Q: What is the target, and how does the starting design sit on it?

A: The target is a cyclodeaminase/cyclohydrolase domain-containing protein from Clostridia, possibly a single domain of it, and the design is a 65-residue minibinder.

Target sequence: MNDTAKICREISDSADMGKLALSRLIKRCRDASFCSVMADMFANYHELYNDAQEIIRELGRHDSGASPRQKKPMLIGLALNTAIDSTPSHLSEMLVQGCAMSLINIARAENECVRADAKAMCLCKRARRNEQENIQRLLKFV

Starting binder: DIIYALEVLIMGVSIAIRYLRRKIAALEKAGPTDENKRKIKKHKKLRDILEKIRKILQKLLKKAQ

Predicted structure:
Amino acid sequence: MNDTAKICREISDSADMGKLALSRLIKRCRDASFCSVMADMFANYHELYNDAQEIIRELGRHDSGASPRQKKPMLIGLALNTAIDSTPSHLSEMLVQGCAMSLINIARAENECVRADAKAMCLCKRARRNEQENIQRLLKFV
Amino acid sequence: DIIYALEVLIMGVSIAIRYLRRKIAALEKAGPTDENKRKIKKHKKLRDILEKIRKILQKLLKKAQ
């Protein structure tokens, strides 16, 4: 029970952070191919976010996604790096590093939350696979 | 969690520093036009500021651990 909530909160936080980052970067993108990848990534994070939130809600719990404490440092990094250079090459490299950090956090949660329900574990594997696919697509623009 | 926040900030600053180093190297290779010299000077100033900020953040991270 606690493990189900913990793993779903990690997925929810990670997806919420991804949605925020992509919503900010899409506005600066002028390359149609790169914008298309980011829009697809946003849609996938949105789906993961909603599915994680539904499991949390089924447990009778409330969650509002990633906190300002998590979001603020990321937004500072995004602002700094986009101000320096907003080309697909630079932004994709930054996003790859963000995806890699998310992948590590999800894997750590998966290893710790061994008693999570099958539905939550399935969602966690989807989240992990999503980050791996994000990295593969983004690397084409680095 | 303060550790996570510091790790994310350090990552963002490190990405910026690495990019600036690459940009400076490319400009130096491209030749010493007045425009290139001006860009190099601006990028070096920012790199040096960010290097100092990163050292402070790394020190704070070490204390938090």

The structures are computer models, and every effect on binding is predicted from them rather than measured. The binder's first helix lies along a mostly helical target surface, from Gln70 and Pro73 at one end to Ile84, Asp85 and His90 at the other. Its second helix adds Leu46 and Leu50, against target Ile84 and Leu80.

Q: Binder Tyr19 rests against target Ile84, Asp85 and His90 and hydrogen-bonds to Asp85. Is predicted binding improved by Tyr19→Gln?

A: It appears not; it worsens. The mutant has no reliable pose, so any reason is tentative, but this interface may need the ring's broad contact.

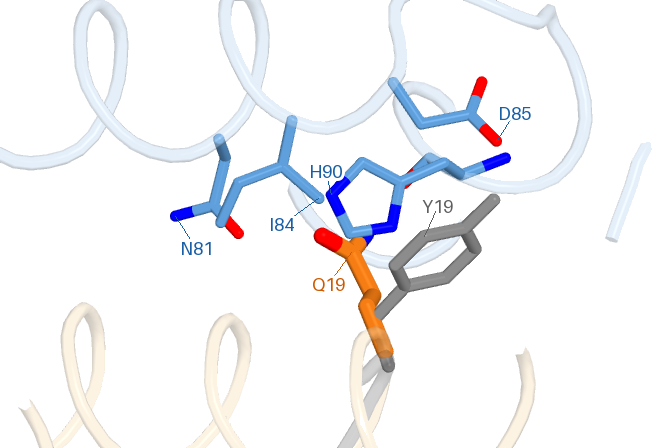
Tyr19→Gln is overlaid on the starting pose, with the old side chain gray, the new one orange and target Asn81, Ile84, Asp85 and His90 blue. Each close-up shows one of several predicted models, with close polar atoms joined by dashes; only those that persist from model to model count as bonds in the text.

Q: Binder Gly12 makes a backbone hydrogen bond to target Asn81. Does Gly12→Phe reduce the modelled hold?

A: No, the modelled hold becomes far firmer, and this is the new running best. The bond remains, while the ring settles against target Met74, Gly77, Leu78 and Met94. Lacking a side chain, Gly77 probably leaves a hydrophobic hollow for it to fill. Binder Ala5 also reaches target Pro73, while binder Val8 leaves Met74.

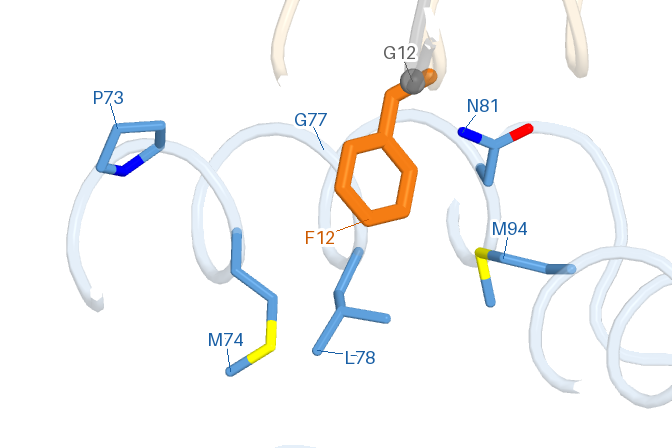
Gly12→Phe is shown with target Met74, Gly77, Leu78 and Met94.

Q: With the ring against those residues, does Phe12→Ala weaken or strengthen the predicted grip?

A: It weakens the predicted grip greatly. Alanine keeps only target Gly77 and the Asn81 bond, suggesting that the benefit comes from filling the hollow rather than simply replacing a flexible glycine.

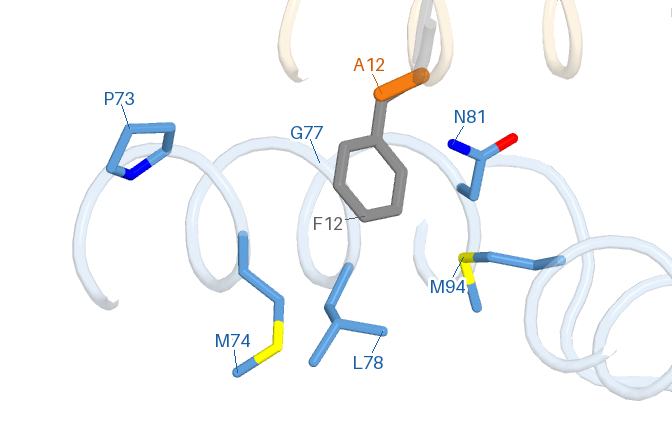
Phe12→Ala is shown with target Met74, Gly77, Leu78 and Met94.

Q: In the Phe12 design, Tyr19 still meets target Ile84, Asp85 and His90. What is the computed impact of Tyr19→Gln here?

A: Computed binding strength increases, making this the running best. Glutamine lies against Asp85 and His90 and hydrogen-bonds to Asp85, which also gains a salt bridge from binder Lys23. The same substitution hurt earlier, so perhaps the tyrosine becomes dispensable once Phe12 anchors the helix.

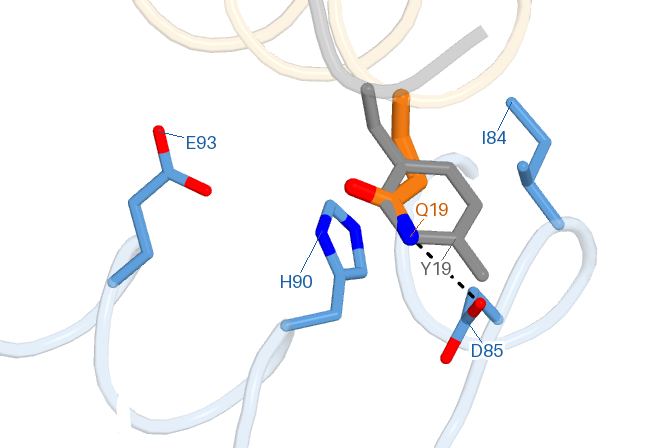
Tyr19→Gln is shown with target Ile84, Asp85 and His90.

Q: If Gln19→Phe replaced that partner of target Asp85 and His90, would predicted binding get stronger?

A: No, it is predicted to stay about the same, and Gln19 remains. The ring covers target Ile84, Asp85 and His90, but the hydrogen bond, the Lys23 salt bridge and binder Ala16's contact with target Leu80 disappear. Gains and losses may cancel.

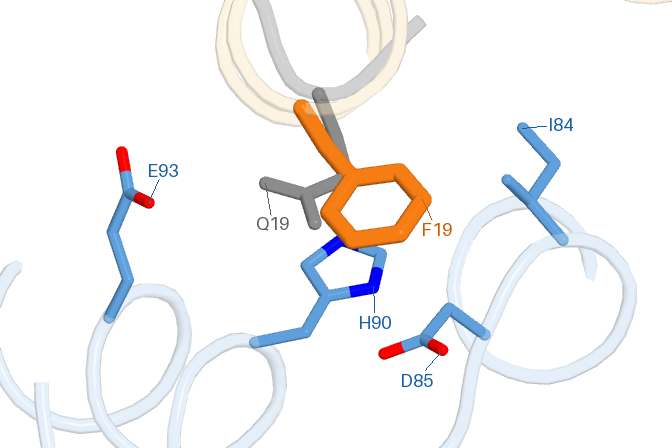
Gln19→Phe is shown with target Ile84, Asp85 and His90.

Q: Binder Leu20 leans on target Ile84. Is the binder improved by Leu20→Ala?

A: It appears not; predicted binding worsens. Alanine makes no lasting contact, probably being too short to reach that hydrophobic side chain.

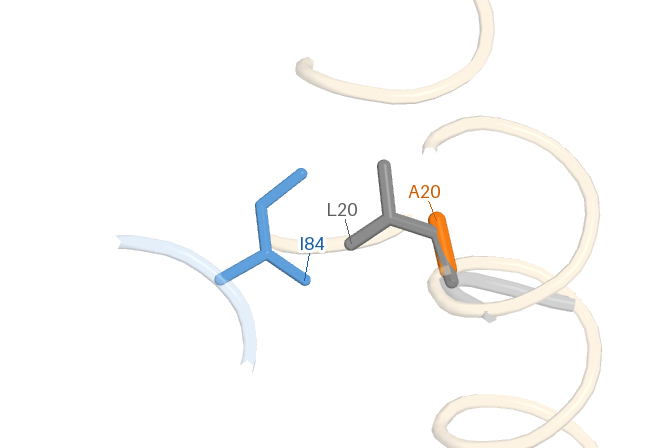
Leu20→Ala is shown with target Ile84.

Q: Binder Asp48, on the second helix, has no consistent target partner. Does Asp48→Glu reduce the expected hold?

A: No, the expected hold is essentially unaffected, and Asp48 stays. Glutamate keeps the charge and likewise stays clear of the target.

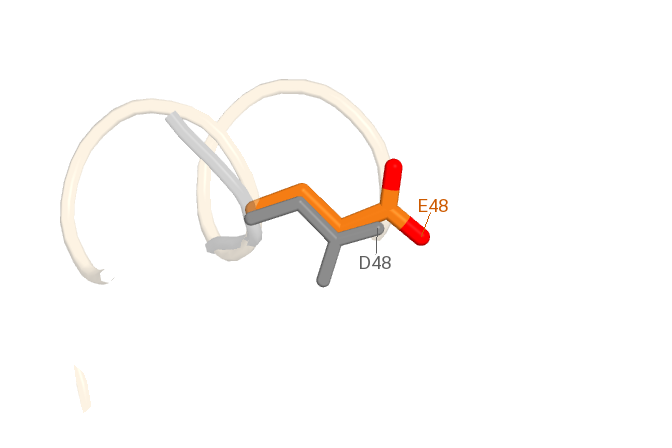
Asp48→Glu is shown with no target residue near enough to draw.

Q: Returning to Leu20 and its contact with target Ile84, does Leu20→Asp weaken or strengthen the modelled grip?

A: It weakens the modelled grip. Aspartate only grazes Ile84, although binder Gln19 now touches it. As with alanine, lost hydrophobic contact is the likely cost.

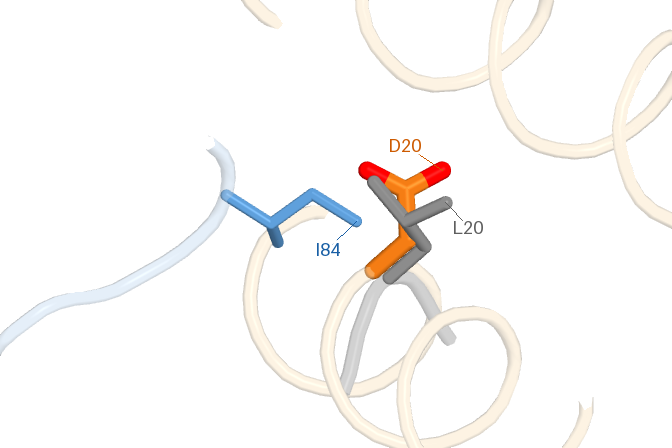
Leu20→Asp is shown with target Ile84.

Q: Binder Tyr4 lies against target Gln70. How does Tyr4→Leu affect predicted binding strength?

A: The prediction hardly changes, so Tyr4 stays. Leucine loses Gln70 and just brushes target Asn105, suggesting that this edge contact contributes little.

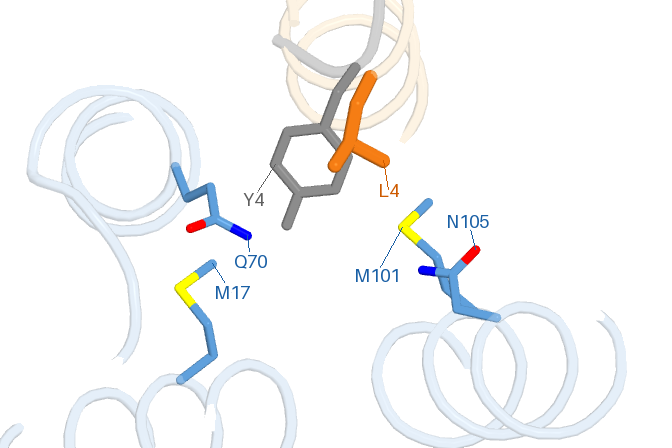
Tyr4→Leu is shown with target Gln70 and Asn105.

Q: Phe12 sits among target Met74, Gly77, Leu78 and Met94. With Phe12→Met, would computed binding get stronger?

A: No, it is computed to weaken instead. Methionine loses Met74 but keeps the rest and the Asn81 bond, while binder Gln19 picks up target Ile84. A slender, flexible chain probably fills the hollow less fully than a ring.

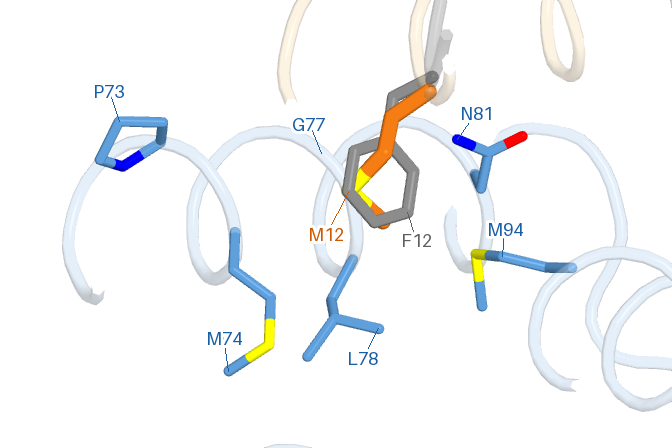
Phe12→Met is shown with target Met74, Gly77, Leu78 and Met94.

Q: Binder Ala16 touches target Leu80, and its backbone hydrogen-bonds to Asn81. Is the binder improved by Ala16→Tyr?

A: It appears not; predicted binding worsens sharply. No dependable pose emerges, but the helix runs close to the target here and plausibly has no room for a ring.

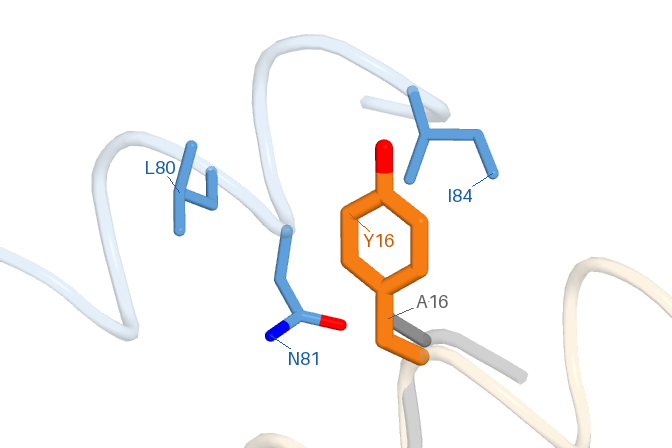
Ala16→Tyr is shown with target Leu80, Asn81 and Ile84.

Q: Now that the running best carries Gln19, does Phe12→Ala, removing the ring from the hollow around target Gly77, reduce the predicted hold?

A: Yes, the predicted hold is again greatly reduced. Only the Gly77 contact and Asn81 bond survive at that position, and the binder changes its seating, as might follow from losing an anchor.

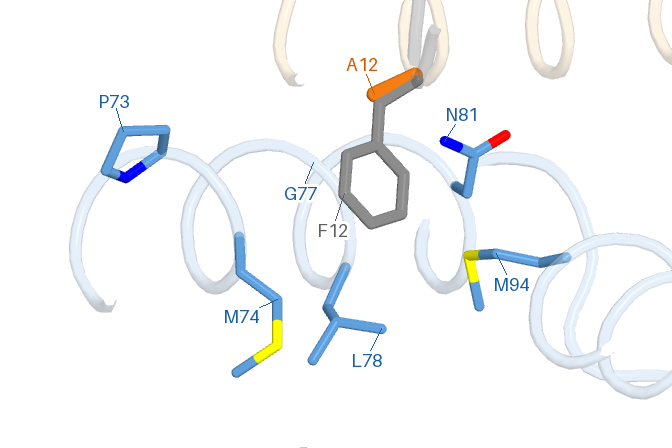
Phe12→Ala in the Gln19 design is shown with target Met74, Gly77, Leu78 and Met94.

Q: Binder Ile15 nestles against target Met94 and Gln97. Does Ile15→Arg weaken or strengthen the expected grip?

A: It weakens the expected grip severely. The mutant cannot be placed with any certainty, though a long, charged side chain presumably suits this partly hydrophobic spot poorly.

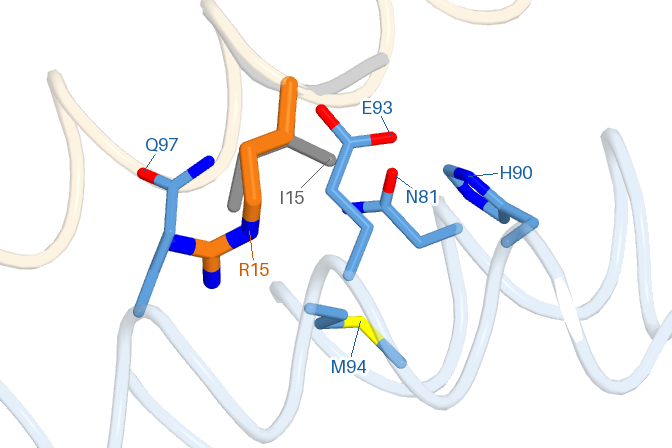
Ile15→Arg is overlaid on the earlier pose, with target Glu93, Met94 and Gln97.

Q: Binder Lys23 forms a salt bridge with target Asp85. What is the predicted impact of Lys23→Asn?

A: Predicted binding strength drops steeply. Asparagine scarcely reaches target Ile84 and Asp85, and the binder moves. Losing charge and length probably matters, but the Phe19 mutant lost this bridge without a net cost, so the bridge alone may not explain the drop.

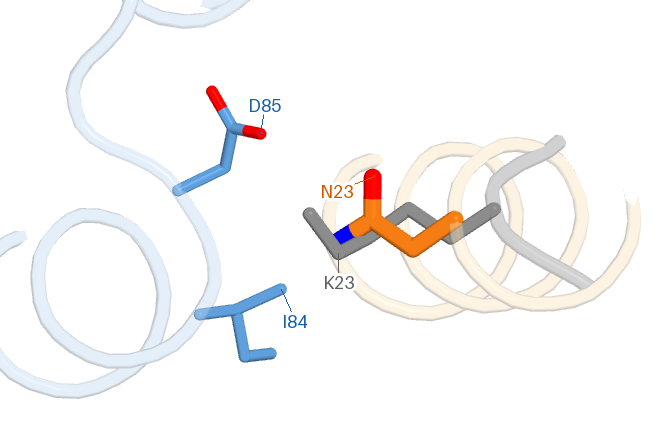
Lys23→Asn is shown with target Ile84 and Asp85.

Q: If Tyr4→Trp enlarged the ring beside target Gln70, would modelled binding get stronger?

A: No, modelled binding stays about the same, and Tyr4 is kept. Tryptophan retains Gln70 and adds target Met17, so extra contact at this edge seems to buy little.

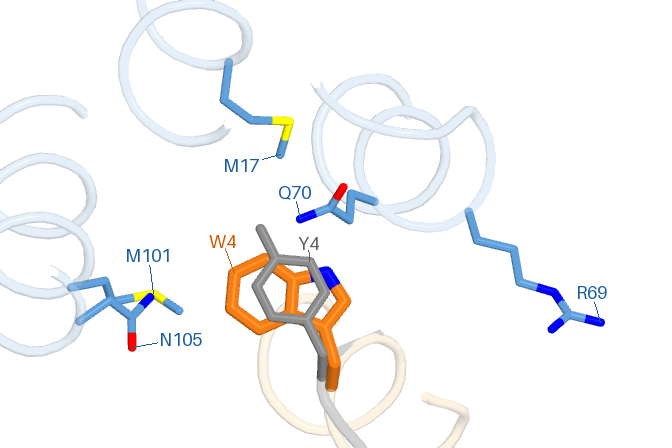
Tyr4→Trp is shown with target Met17 and Gln70.

Q: Binder Met11 rests on target Gln97 and Met101. Is the binder improved by Met11→Phe?

A: It appears so; predicted binding improves, giving a new running best. The ring keeps the same partners, while hydrogen bonds appear from binder Arg18 to target Gln97 and from binder Gln19 to target His90. The stiffer side chain may seat the helix better.

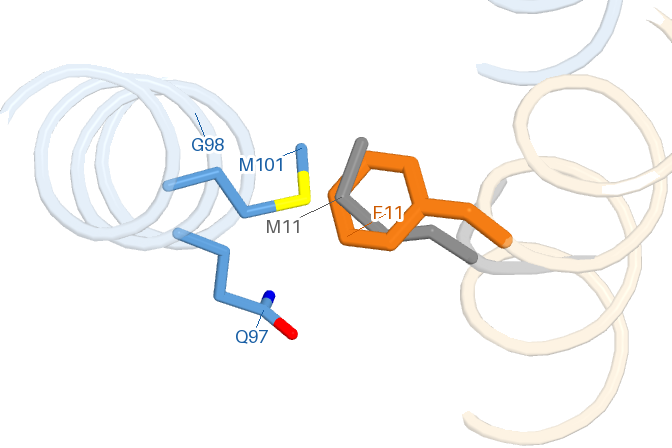
Met11→Phe is shown with target Gln97, Gly98 and Met101.

Q: Binder Leu50 presses against target Leu80. Does Leu50→Glu reduce the computed hold?

A: Yes, the computed hold is reduced. Glutamate still touches Leu80, but a charge against a hydrophobic side chain is probably costly. Binder Gln19 also loses its hydrogen bond to target His90.

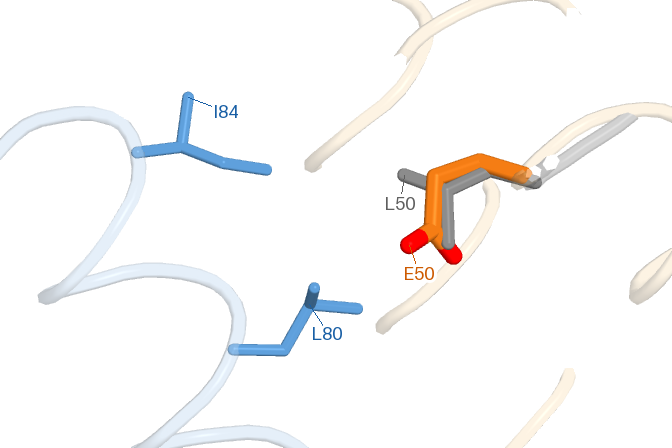
Leu50→Glu is shown with target Leu80 and Ile84.

Q: Which design comes out best overall?

A: The one carrying Met11→Phe + Gly12→Phe + Tyr19→Gln. It is predicted to bind far better than the start, and its interface is modelled with confidence.

Final binder: DIIYALEVLIFFVSIAIRQLRRKIAALEKAGPTDENKRKIKKHKKLRDILEKIRKILQKLLKKAQ

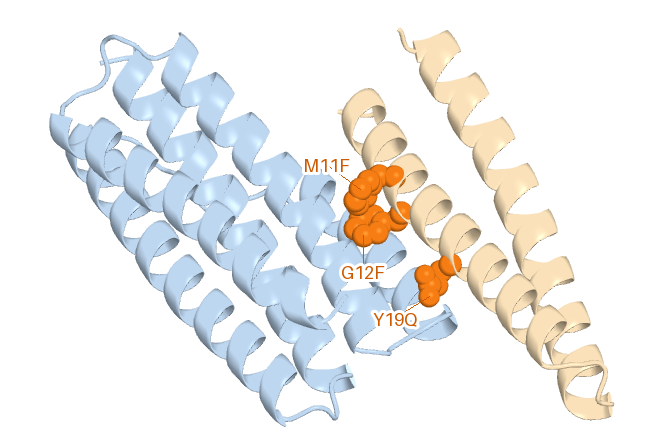
The final complex is shown with the target pale blue, the binder pale orange and the substituted side chains as orange spheres.

Q: What does this target want from a binder?

A: The predictions favor, above all, an aromatic ring at binder position 12, over target Gly77 and among Met74, Leu78 and Met94. Beside it they favor phenylalanine at 11 against target Gln97 and Met101, hydrophobic Ile15, and small Ala16 near target Leu80 and Asn81. Leucines at 20 and 50 suit target Ile84 and Leu80.

Near target Asp85 and His90, they favor long, positive Lys23 and, once Phe12 is present, glutamine at 19, with phenylalanine about equal. Positions 4 and 48 tolerate the substitutions tried. The predictions argue against shrinking 12, 20 or 23, adding bulk at 16, or putting charge at 15, 20 or 50.